# Designing a minibinder against a lytic transglycosylase domain-containing protein

The chemical problem at this site was one of mixed character. The target, a lytic transglycosylase domain-containing protein, presented a largely helical surface on which oily side chains lay among charged ones. A binder had to cover the former without stranding the latter away from water or a partner.

The target sequence was: MSTIKFKSLLFVSLMGLFASNNSVAGDIESSVFGEIGRTYHIDPHLLYAVALQESNRKSDRRFYVRPHPFTLNSAGRSYYFSDYDAAEKKLLELLKTNKSVDIGIMQINSYWHKDKIPSGKITDLLDPKINVELGAKILKHSLASSKDPCIAVGHYHSWNDDLAAPYGCKVLRIYRNLVNWETR

The starting minibinder, of 72 residues, was: NDDGENTEEDLDKMDFMLLLAMQALRKSKLSPKKKRKYKRKILKIMRDEKNAKKKYKKLKKAKKEIEEDDAQ

Predicted complex (target, then binder):
């Protein structure tokens, strides 16, 4: 007579171990930001700071907030989805009436950056790895664009220096806070 | 922290120097042991120094030390 009950007990134990390994802020290096940062020679905490600024859902628990991979912004309105399929459906709907949609975890603009998508398929920007790779390339260009630190970072968001400076200063403050968190 | 000593401009410059020091360390060919040592030094500066201008100077010095060690 087989002992099927023992297999069920092992499965439950394994799932409990996976749940306990989750960390809020300590895993930036092991994330897509760490992988892309190593590949493109950009500090992953800066990439994460930009992603937080771009796709962070506003929350009372700011230290536990993460960049949101299925985020869309169109005509000043933000949309947040729990899965790829819902975000994709809405993205295609929005693109029927507006060529300029900010897409995904680093808010890549569809109008300005569609030529840089390897597949040519705009919905691939919902993939966090593809999104962060393009975001890293844009940020590298932005960092080389000015001697003013806030403007240099802020050119990720806008080439208008009056808009770039406050954005870049906010990102650098997020970056500092992320680095300070590691001193704990 | 004194109200009149840490301007927003000083904090912004310090934040950028932190980024540059960390980037220099990340790009270096120093051993993993040396990279951990320099990272701890940078993080100690961030923790212990309260004045943004002094923090900037210490971070700039740390960045230069990293670059010189990397160059041999």
């Amino acid at each position: 007579m087989s002992t099927i009950k023992f297999k069920s007990l092992l499965f439950v134990s394994l799932m409990g171990l996976f749940a306990s390994n989750n960390s809020v802020a300590g895993d930036i290096e092991s994330s897509v930001f760490g992988e892309i940062g190593r590949t493109y020679h950009i500090d992953p905490h800066l990439l994460y700071a930009v992603a937080l600024q771009e796709s962070n859902r506003k929350s009372d628990r700011r230290f536990y907030v993460r960049p949101h991979p299925f985020t869309l912004n169109s005509a000043g309105r933000s949309y947040y989805f729990s899965d790829y399929d819902a975000a994709e459906k809405k993205l295609l709907e929005l693109l029927k009436t507006n060529k300029s949609v900010d897409i995904g975890i680093m808010q890549i603009n569809s109008y300005w950056h569609k030529d840089k998508i390897p597949s040519g398929k705009i919905t691939d920007l919902l993939d966090p790895k593809i999104n962060v790779e393009l975001g890293a390339k844009i940020l590298k260009h932005s960092l080389a664009s000015s001697k003013d630190p806030c403007i240099a970072v802020g050119h990720y968001h806008s080439w208008n220096d009056d808009l770039a400076a406050p954005y870049g200063c906010k990102v650098l403050r997020i970056y500092r806070n992320l680095v300070n968190w590691e001193t704990r | 922290n004194d109200d009149g000593e840490n301007t927003e401009e000083d904090l912004d410059k310090m934040d950028f120097m932190l980024l540059l020091a960390m980037q220099a360390l990340r790009k270096s060919k120093l051993s993993p042991k040396k990279k951990r040592k320099y990272k701890r030094k940078i993080l100690k500066i961030m923790r212990d120094e309260k004045n943004a201008k002094k923090k900037y100077k210490k971070l700039k010095k740390a960045k230069k030390e990293i670059e010189e060690d990397d160059a041999q």

Every structure and binding effect here was computed, and none was measured. The starting design had no reliably predicted position on the target, and each trial mutated the best design so far.

Trial 1. Binder Leu11 to Val was predicted to come out ahead of the starting design. The binder now took up a definite position, with Val11, in its first helix, just grazing target Arg176. So faint a contact did not explain the gain. The mutation was kept.

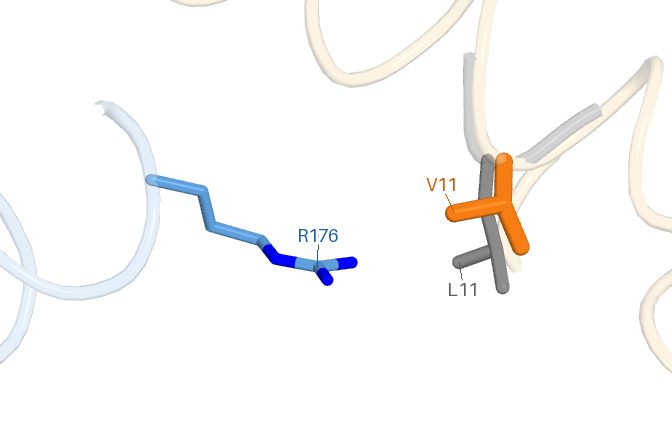
Binder Leu11 to Val beside target Arg176, with the old side chain in gray, the new one in orange and the target residue in blue. Throughout, dashed lines are the polar contacts of just the one model drawn; only those that persist from model to model count as bonds in the text.

Trial 2. The mutations were Val11 to Thr and, in the binder's second helix, Lys39 to Phe; the predicted effect was a looser hold. Lys39 had formed a salt bridge with target Glu182, which phenylalanine could not replace, and the variant could not be placed reliably. Either that loss or the more polar threonine may have been responsible, and both were dropped.

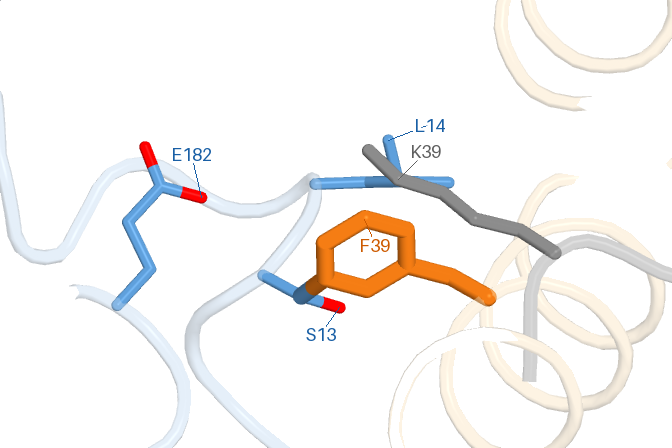
Binder Lys39 to Phe, shown with target Ser13, Leu14 and Glu182.

Trial 3. Given Met14 to Trp and Asp15 to Glu, both in the first helix, the binder was expected to fall short of the best design so far. Met14 had only brushed target Arg176, whereas Asp15 had made a salt bridge to it and lain against both it and Leu172. No dependable complex emerged to show which mutation mattered, and neither was kept.

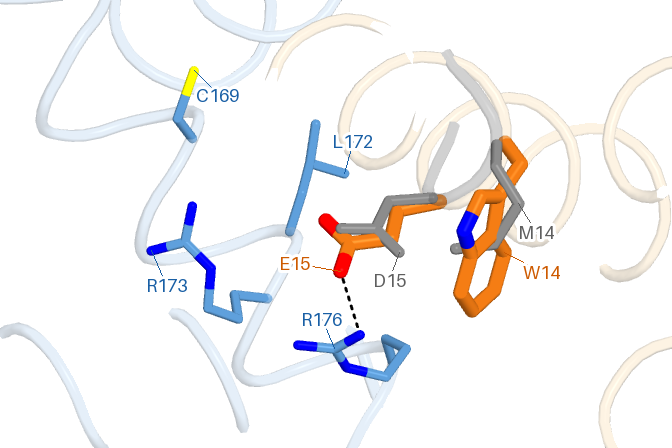
Binder Met14 to Trp and Asp15 to Glu, with target Cys169, Leu172, Arg173 and Arg176.

Trial 4. With Asp15 to Glu alone, the binder likely ranked below the best design so far. Again it had no settled position, so this mutation was harmful even without the tryptophan. Glutamate kept the charge but added a methylene, suggesting that the fit against target Leu172 and Arg176 depended on side-chain length. Asp15 stayed.

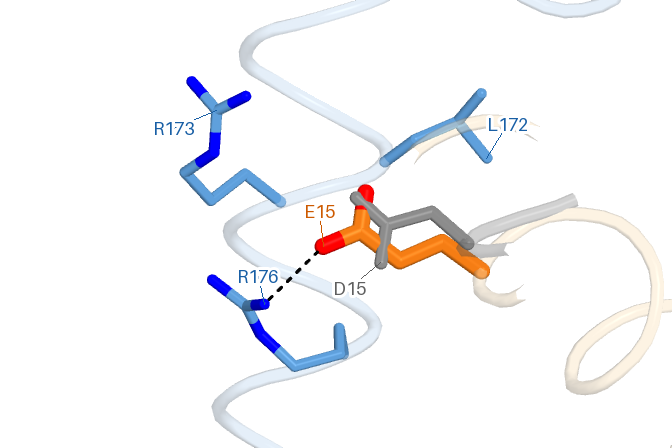
Binder Asp15 to Glu, with target Leu172, Arg173 and Arg176.

Trial 5. Leu19 to Ile with Arg26 to Gly, further along the binder's first helix, came out ahead in the prediction. Ile19 kept leucine's contacts with target Leu46 and Tyr175 and added Leu143. Arg26 had paired with target Glu29 and rested on Pro44, but sat near the like charge of Arg38; Gly26 instead made a backbone hydrogen bond to target His41. The binder shifted, bringing its Val11, Asp12 and Phe16 against target Arg176, Leu172 and Ala152, respectively. Its Leu18 left target Arg176, its Leu43 left Val179, and the Lys39 salt bridge broke. Both mutations were carried forward, though neither could be credited alone.

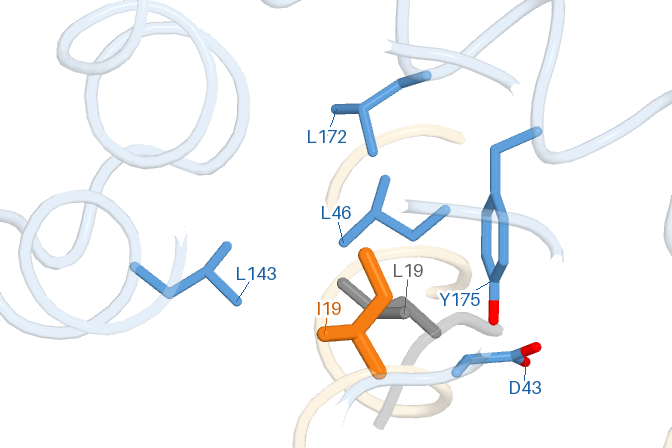
Binder Leu19 to Ile, with target Asp43, Leu46, Leu143, Leu172 and Tyr175.

Trial 6. The mutation was Glu8 to Asp, early in the binder's first helix, and the modelled hold was about the same. Glu8 had made only glancing contact with target Arg173, and the shorter aspartate made no lasting contact, so there was probably little to lose. Glu8 was retained.

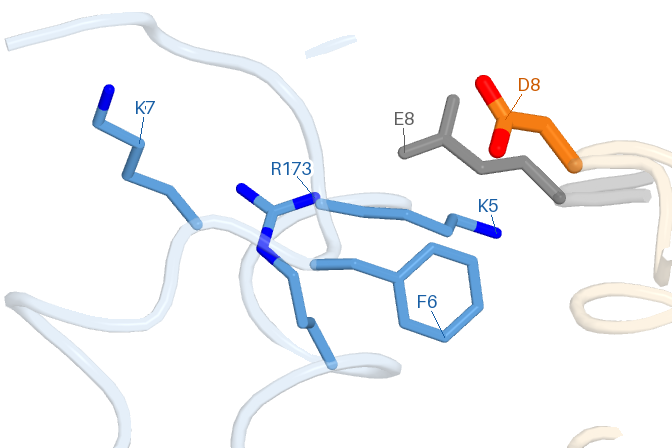
Binder Glu8 to Asp, with target Lys5, Phe6, Lys7 and Arg173.

Trial 7. Given Phe16 to Leu, the binder was expected to fall far short of the best design so far. The ring, on the first helix, had lain against target Pro149 and Ala152, but with leucine no reliable arrangement was found. Hydrophobic character alone was apparently not enough here, and the mutation was discarded.

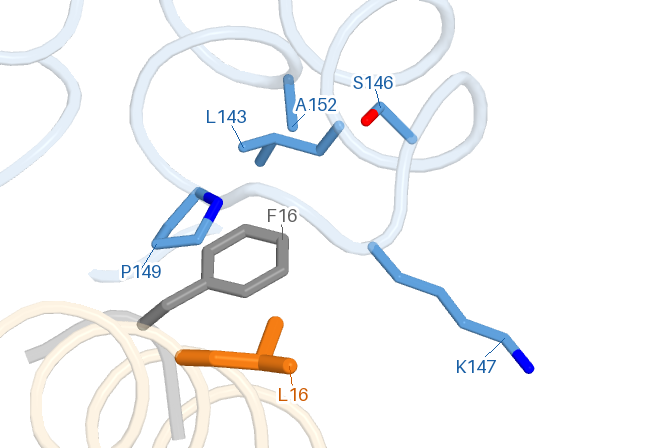
Binder Phe16 to Leu, with target Leu143, Ser146, Lys147, Pro149 and Ala152.

Trial 8. With Phe16 to Ser, the binder likely ranked above the best design so far. Serine still met target Pro149 but gave up Ala152, and the binder moved. Its Asp12 traded target Leu172 for Cys169, Leu18 regained target Arg176, and Ile19 reached target Pro149, while its Val11 and Lys27 lost their packing against target Arg176 and His41. The small side chain may have allowed a better seating of the helix, although the leucine result ruled out a simple trend with size. Ser16 was kept.

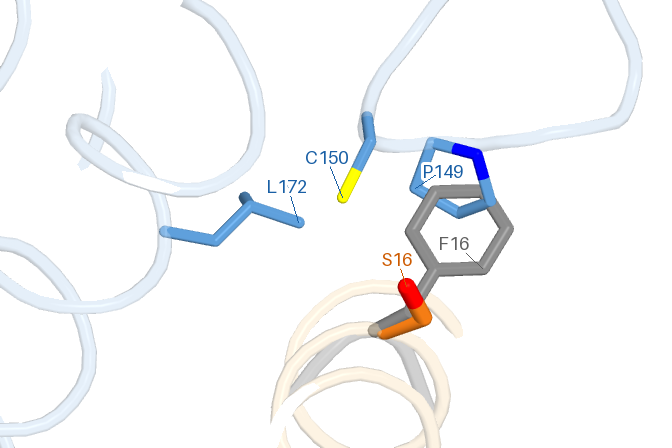
Binder Phe16 to Ser, with the old binder laid onto the new pose beside target Pro149, Cys150 and Leu172.

Trial 9. The mutation was binder Met14 to Glu, and the predicted hold was looser. Methionine by now rested against target Arg176, which glutamate scarcely reached despite its opposite charge. Binder Asp15 gained a salt bridge with target Arg173, but binder Lys55 came close to target Arg176. Lost packing and that repulsion may have outweighed the new bridge, and Met14 stayed.

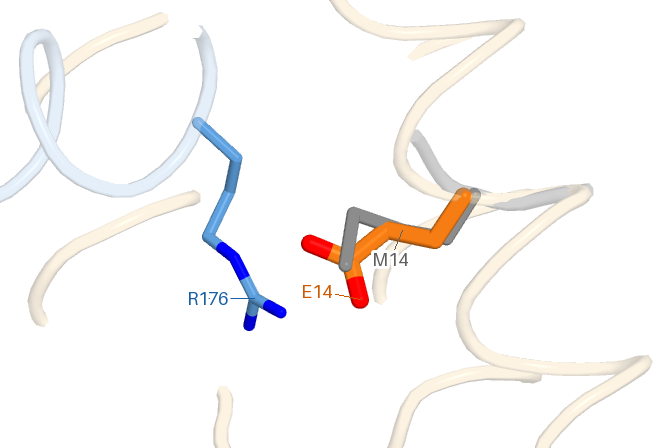
Binder Met14 to Glu beside target Arg176.

Trial 10. Binder Ile19 to Phe with Gly26 to Arg was predicted to come out far ahead. Phe19 met the same target residues as isoleucine, Leu46, Pro149, Leu172 and Tyr175, and its broad ring plausibly filled that hydrophobic patch more completely. The restored Arg26 found new partners, hydrogen bonding to the backbone of target Ile42 and lying against Asp43. Binder Leu43 regained target Val179, while binder Leu18 lost target Tyr175 and Val179. Both mutations were kept, with their shares of the gain unresolved.

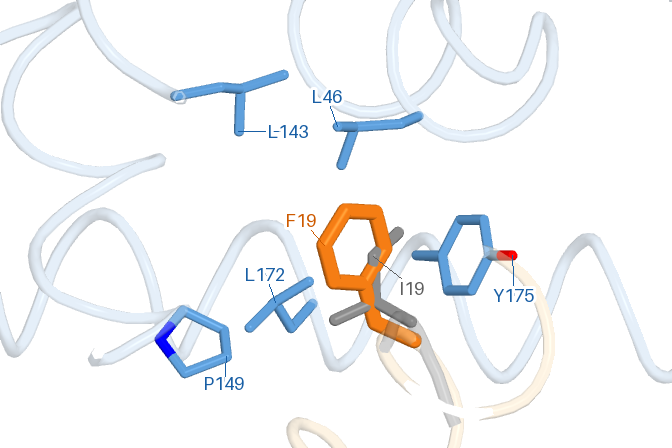
Binder Ile19 to Phe, with target Leu46, Leu143, Pro149, Leu172 and Tyr175.

Trial 11. Given Leu18 to Glu and Arg26 to Phe in the first helix, the binder was expected to fall short of the best design so far. Position 18 exchanged packing against target Arg176 for a hydrogen bond to Asn180. Phe26 lay along target His41 through Pro44 but lacked arginine's hydrogen bond. Binder Gln23 bonded to target Asp43 and binder Leu43 reached target Asn180, while binder Asp15 lost target Leu172. The new contacts apparently did not repay the lost ones, and the pair was dropped.

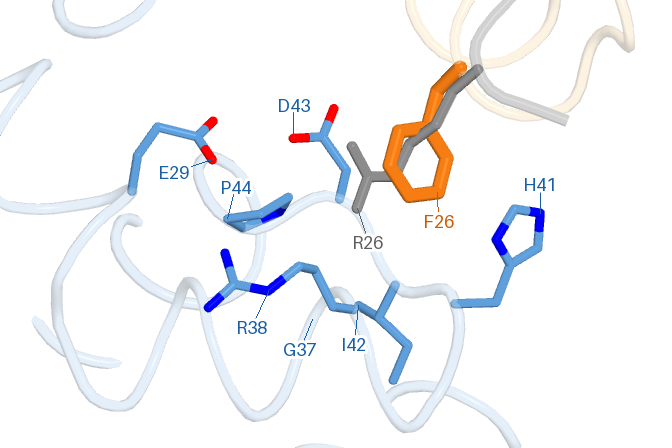
Binder Arg26 to Phe, with target Glu29, Gly37, Arg38 and His41 through Pro44.

Trial 12. With Asp15 to Glu and Leu43 to Lys, the binder likely ranked far below the best design so far. Asp15 had engaged target Leu172 and Arg176, and Leu43, on the binder's second helix, had covered target Val179. The variant had no trustworthy placement. Glutamate had already hurt by itself, and a charge facing valine may have added to the cost. Neither was kept.

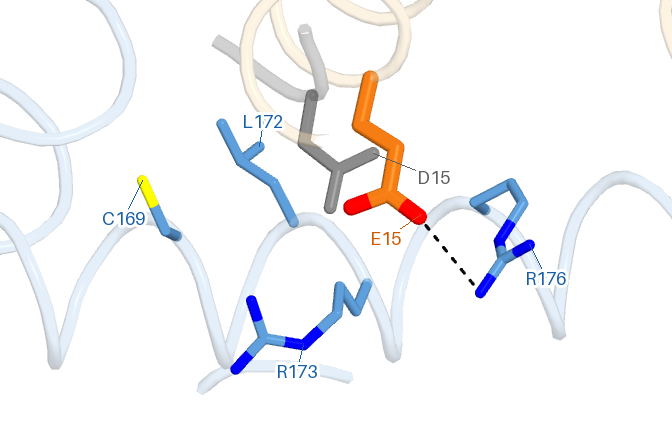
Binder Asp15 to Glu, with target Cys169, Leu172, Arg173 and Arg176.

Trial 13. The binder mutations were Met14 to Asp and Phe19 to Met, and the computed hold was looser. Position 14 lost its light touch on target Arg176. Met19 kept the ring's partners, and binder Leu18 and Arg26 picked up target Tyr175 and Pro44. A flexible chain may have filled the patch less well than a ring, but an acid at 14 had also fared worse before. Both were discarded.

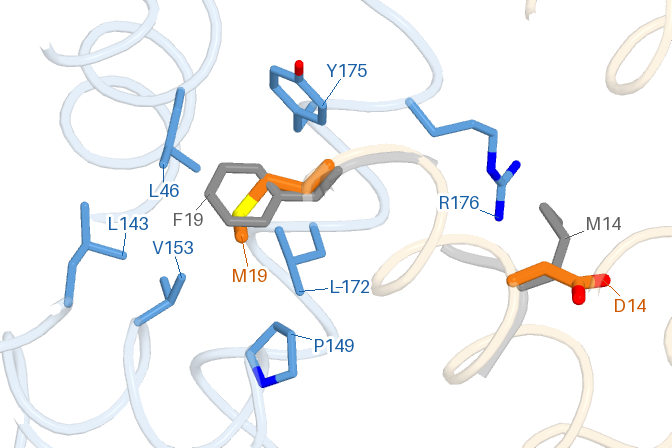
Binder Met14 to Asp and Phe19 to Met, with target residues including Leu46, Pro149, Leu172, Tyr175 and Arg176.

Trial 14. Binder Ser16 to Asn was predicted to come out behind. Both side chains lay against target Pro149, so the contacts did not explain the difference. The larger amide may have suited this seating of the helix less well, and serine stayed.

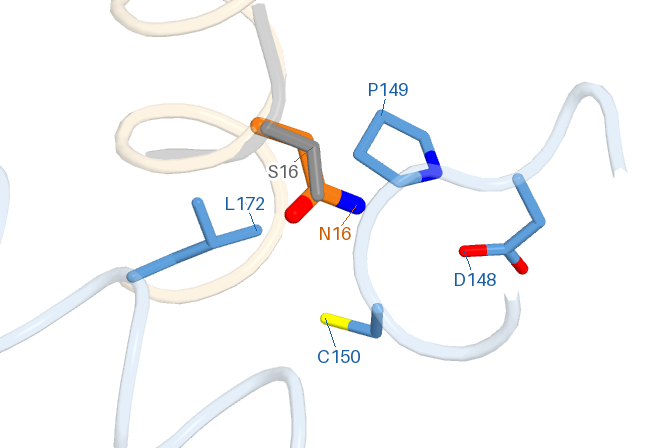
Binder Ser16 to Asn, with target Asp148, Pro149, Cys150 and Leu172.

Trial 15. Given Asp15 to Phe, the binder was expected to fall far short of the best design so far. A bulky neutral ring replaced the acid that had fitted against target Leu172 and paired with Arg176, and no convincing complex remained. Together with the glutamate result, this suggested a need for a short, negatively charged side chain. Asp15 was retained.

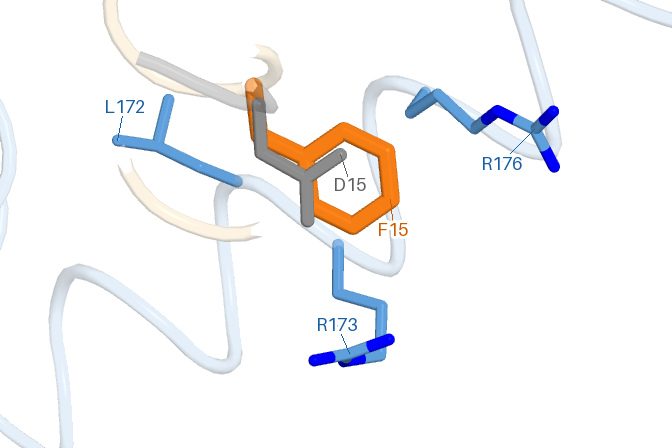
Binder Asp15 to Phe, with target Leu172, Arg173 and Arg176.

The best design overall came from trial 10. It differed from the start by Leu11 to Val, Phe16 to Ser and Leu19 to Phe, and it was predicted to bind far better, through a confidently modelled interface.

Its sequence was: NDDGENTEEDVDKMDSMLFLAMQALRKSKLSPKKKRKYKRKILKIMRDEKNAKKKYKKLKKAKKEIEEDDAQ

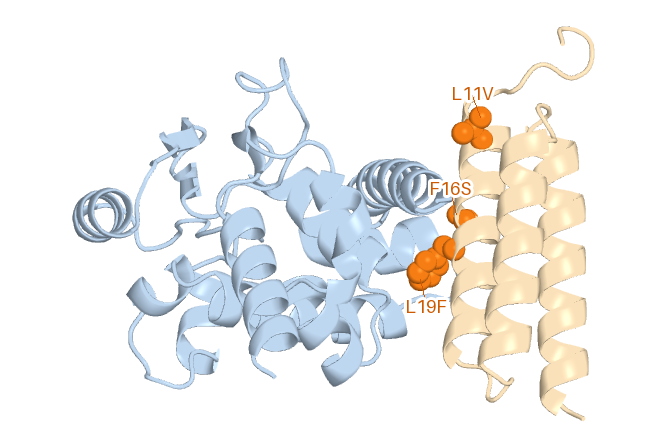
The final complex, with the target in pale blue, the binder in pale orange and side chains that differ from the start as orange spheres.

What did this target want from a binder? The predictions favored a first helix that offered acids to the target's arginines and nonpolar side chains to the neighboring patch. Binder Asp15, paired with target Arg176, was the clearest requirement, and binder Glu8 and Asp12 paired with target Arg173, although position 8 had earlier tolerated aspartate. Binder Phe19, against target Leu46, Pro149, Leu172 and Tyr175, was favored together with Arg26 at the target's Ile42 and Asp43 loop. Serine was preferred at 16 and valine at 11.

Binder Leu18, Leu20 and Met22 extended the packing. The second helix set Lys39 against target Glu182, Leu43 against target Val179 and Met46 against target Arg176, though none of these supporting residues was tested alone. The predictions argued against lengthening Asp15 or making it aromatic, against leucine or asparagine at 16, and against an acid at 14, even with an arginine close by.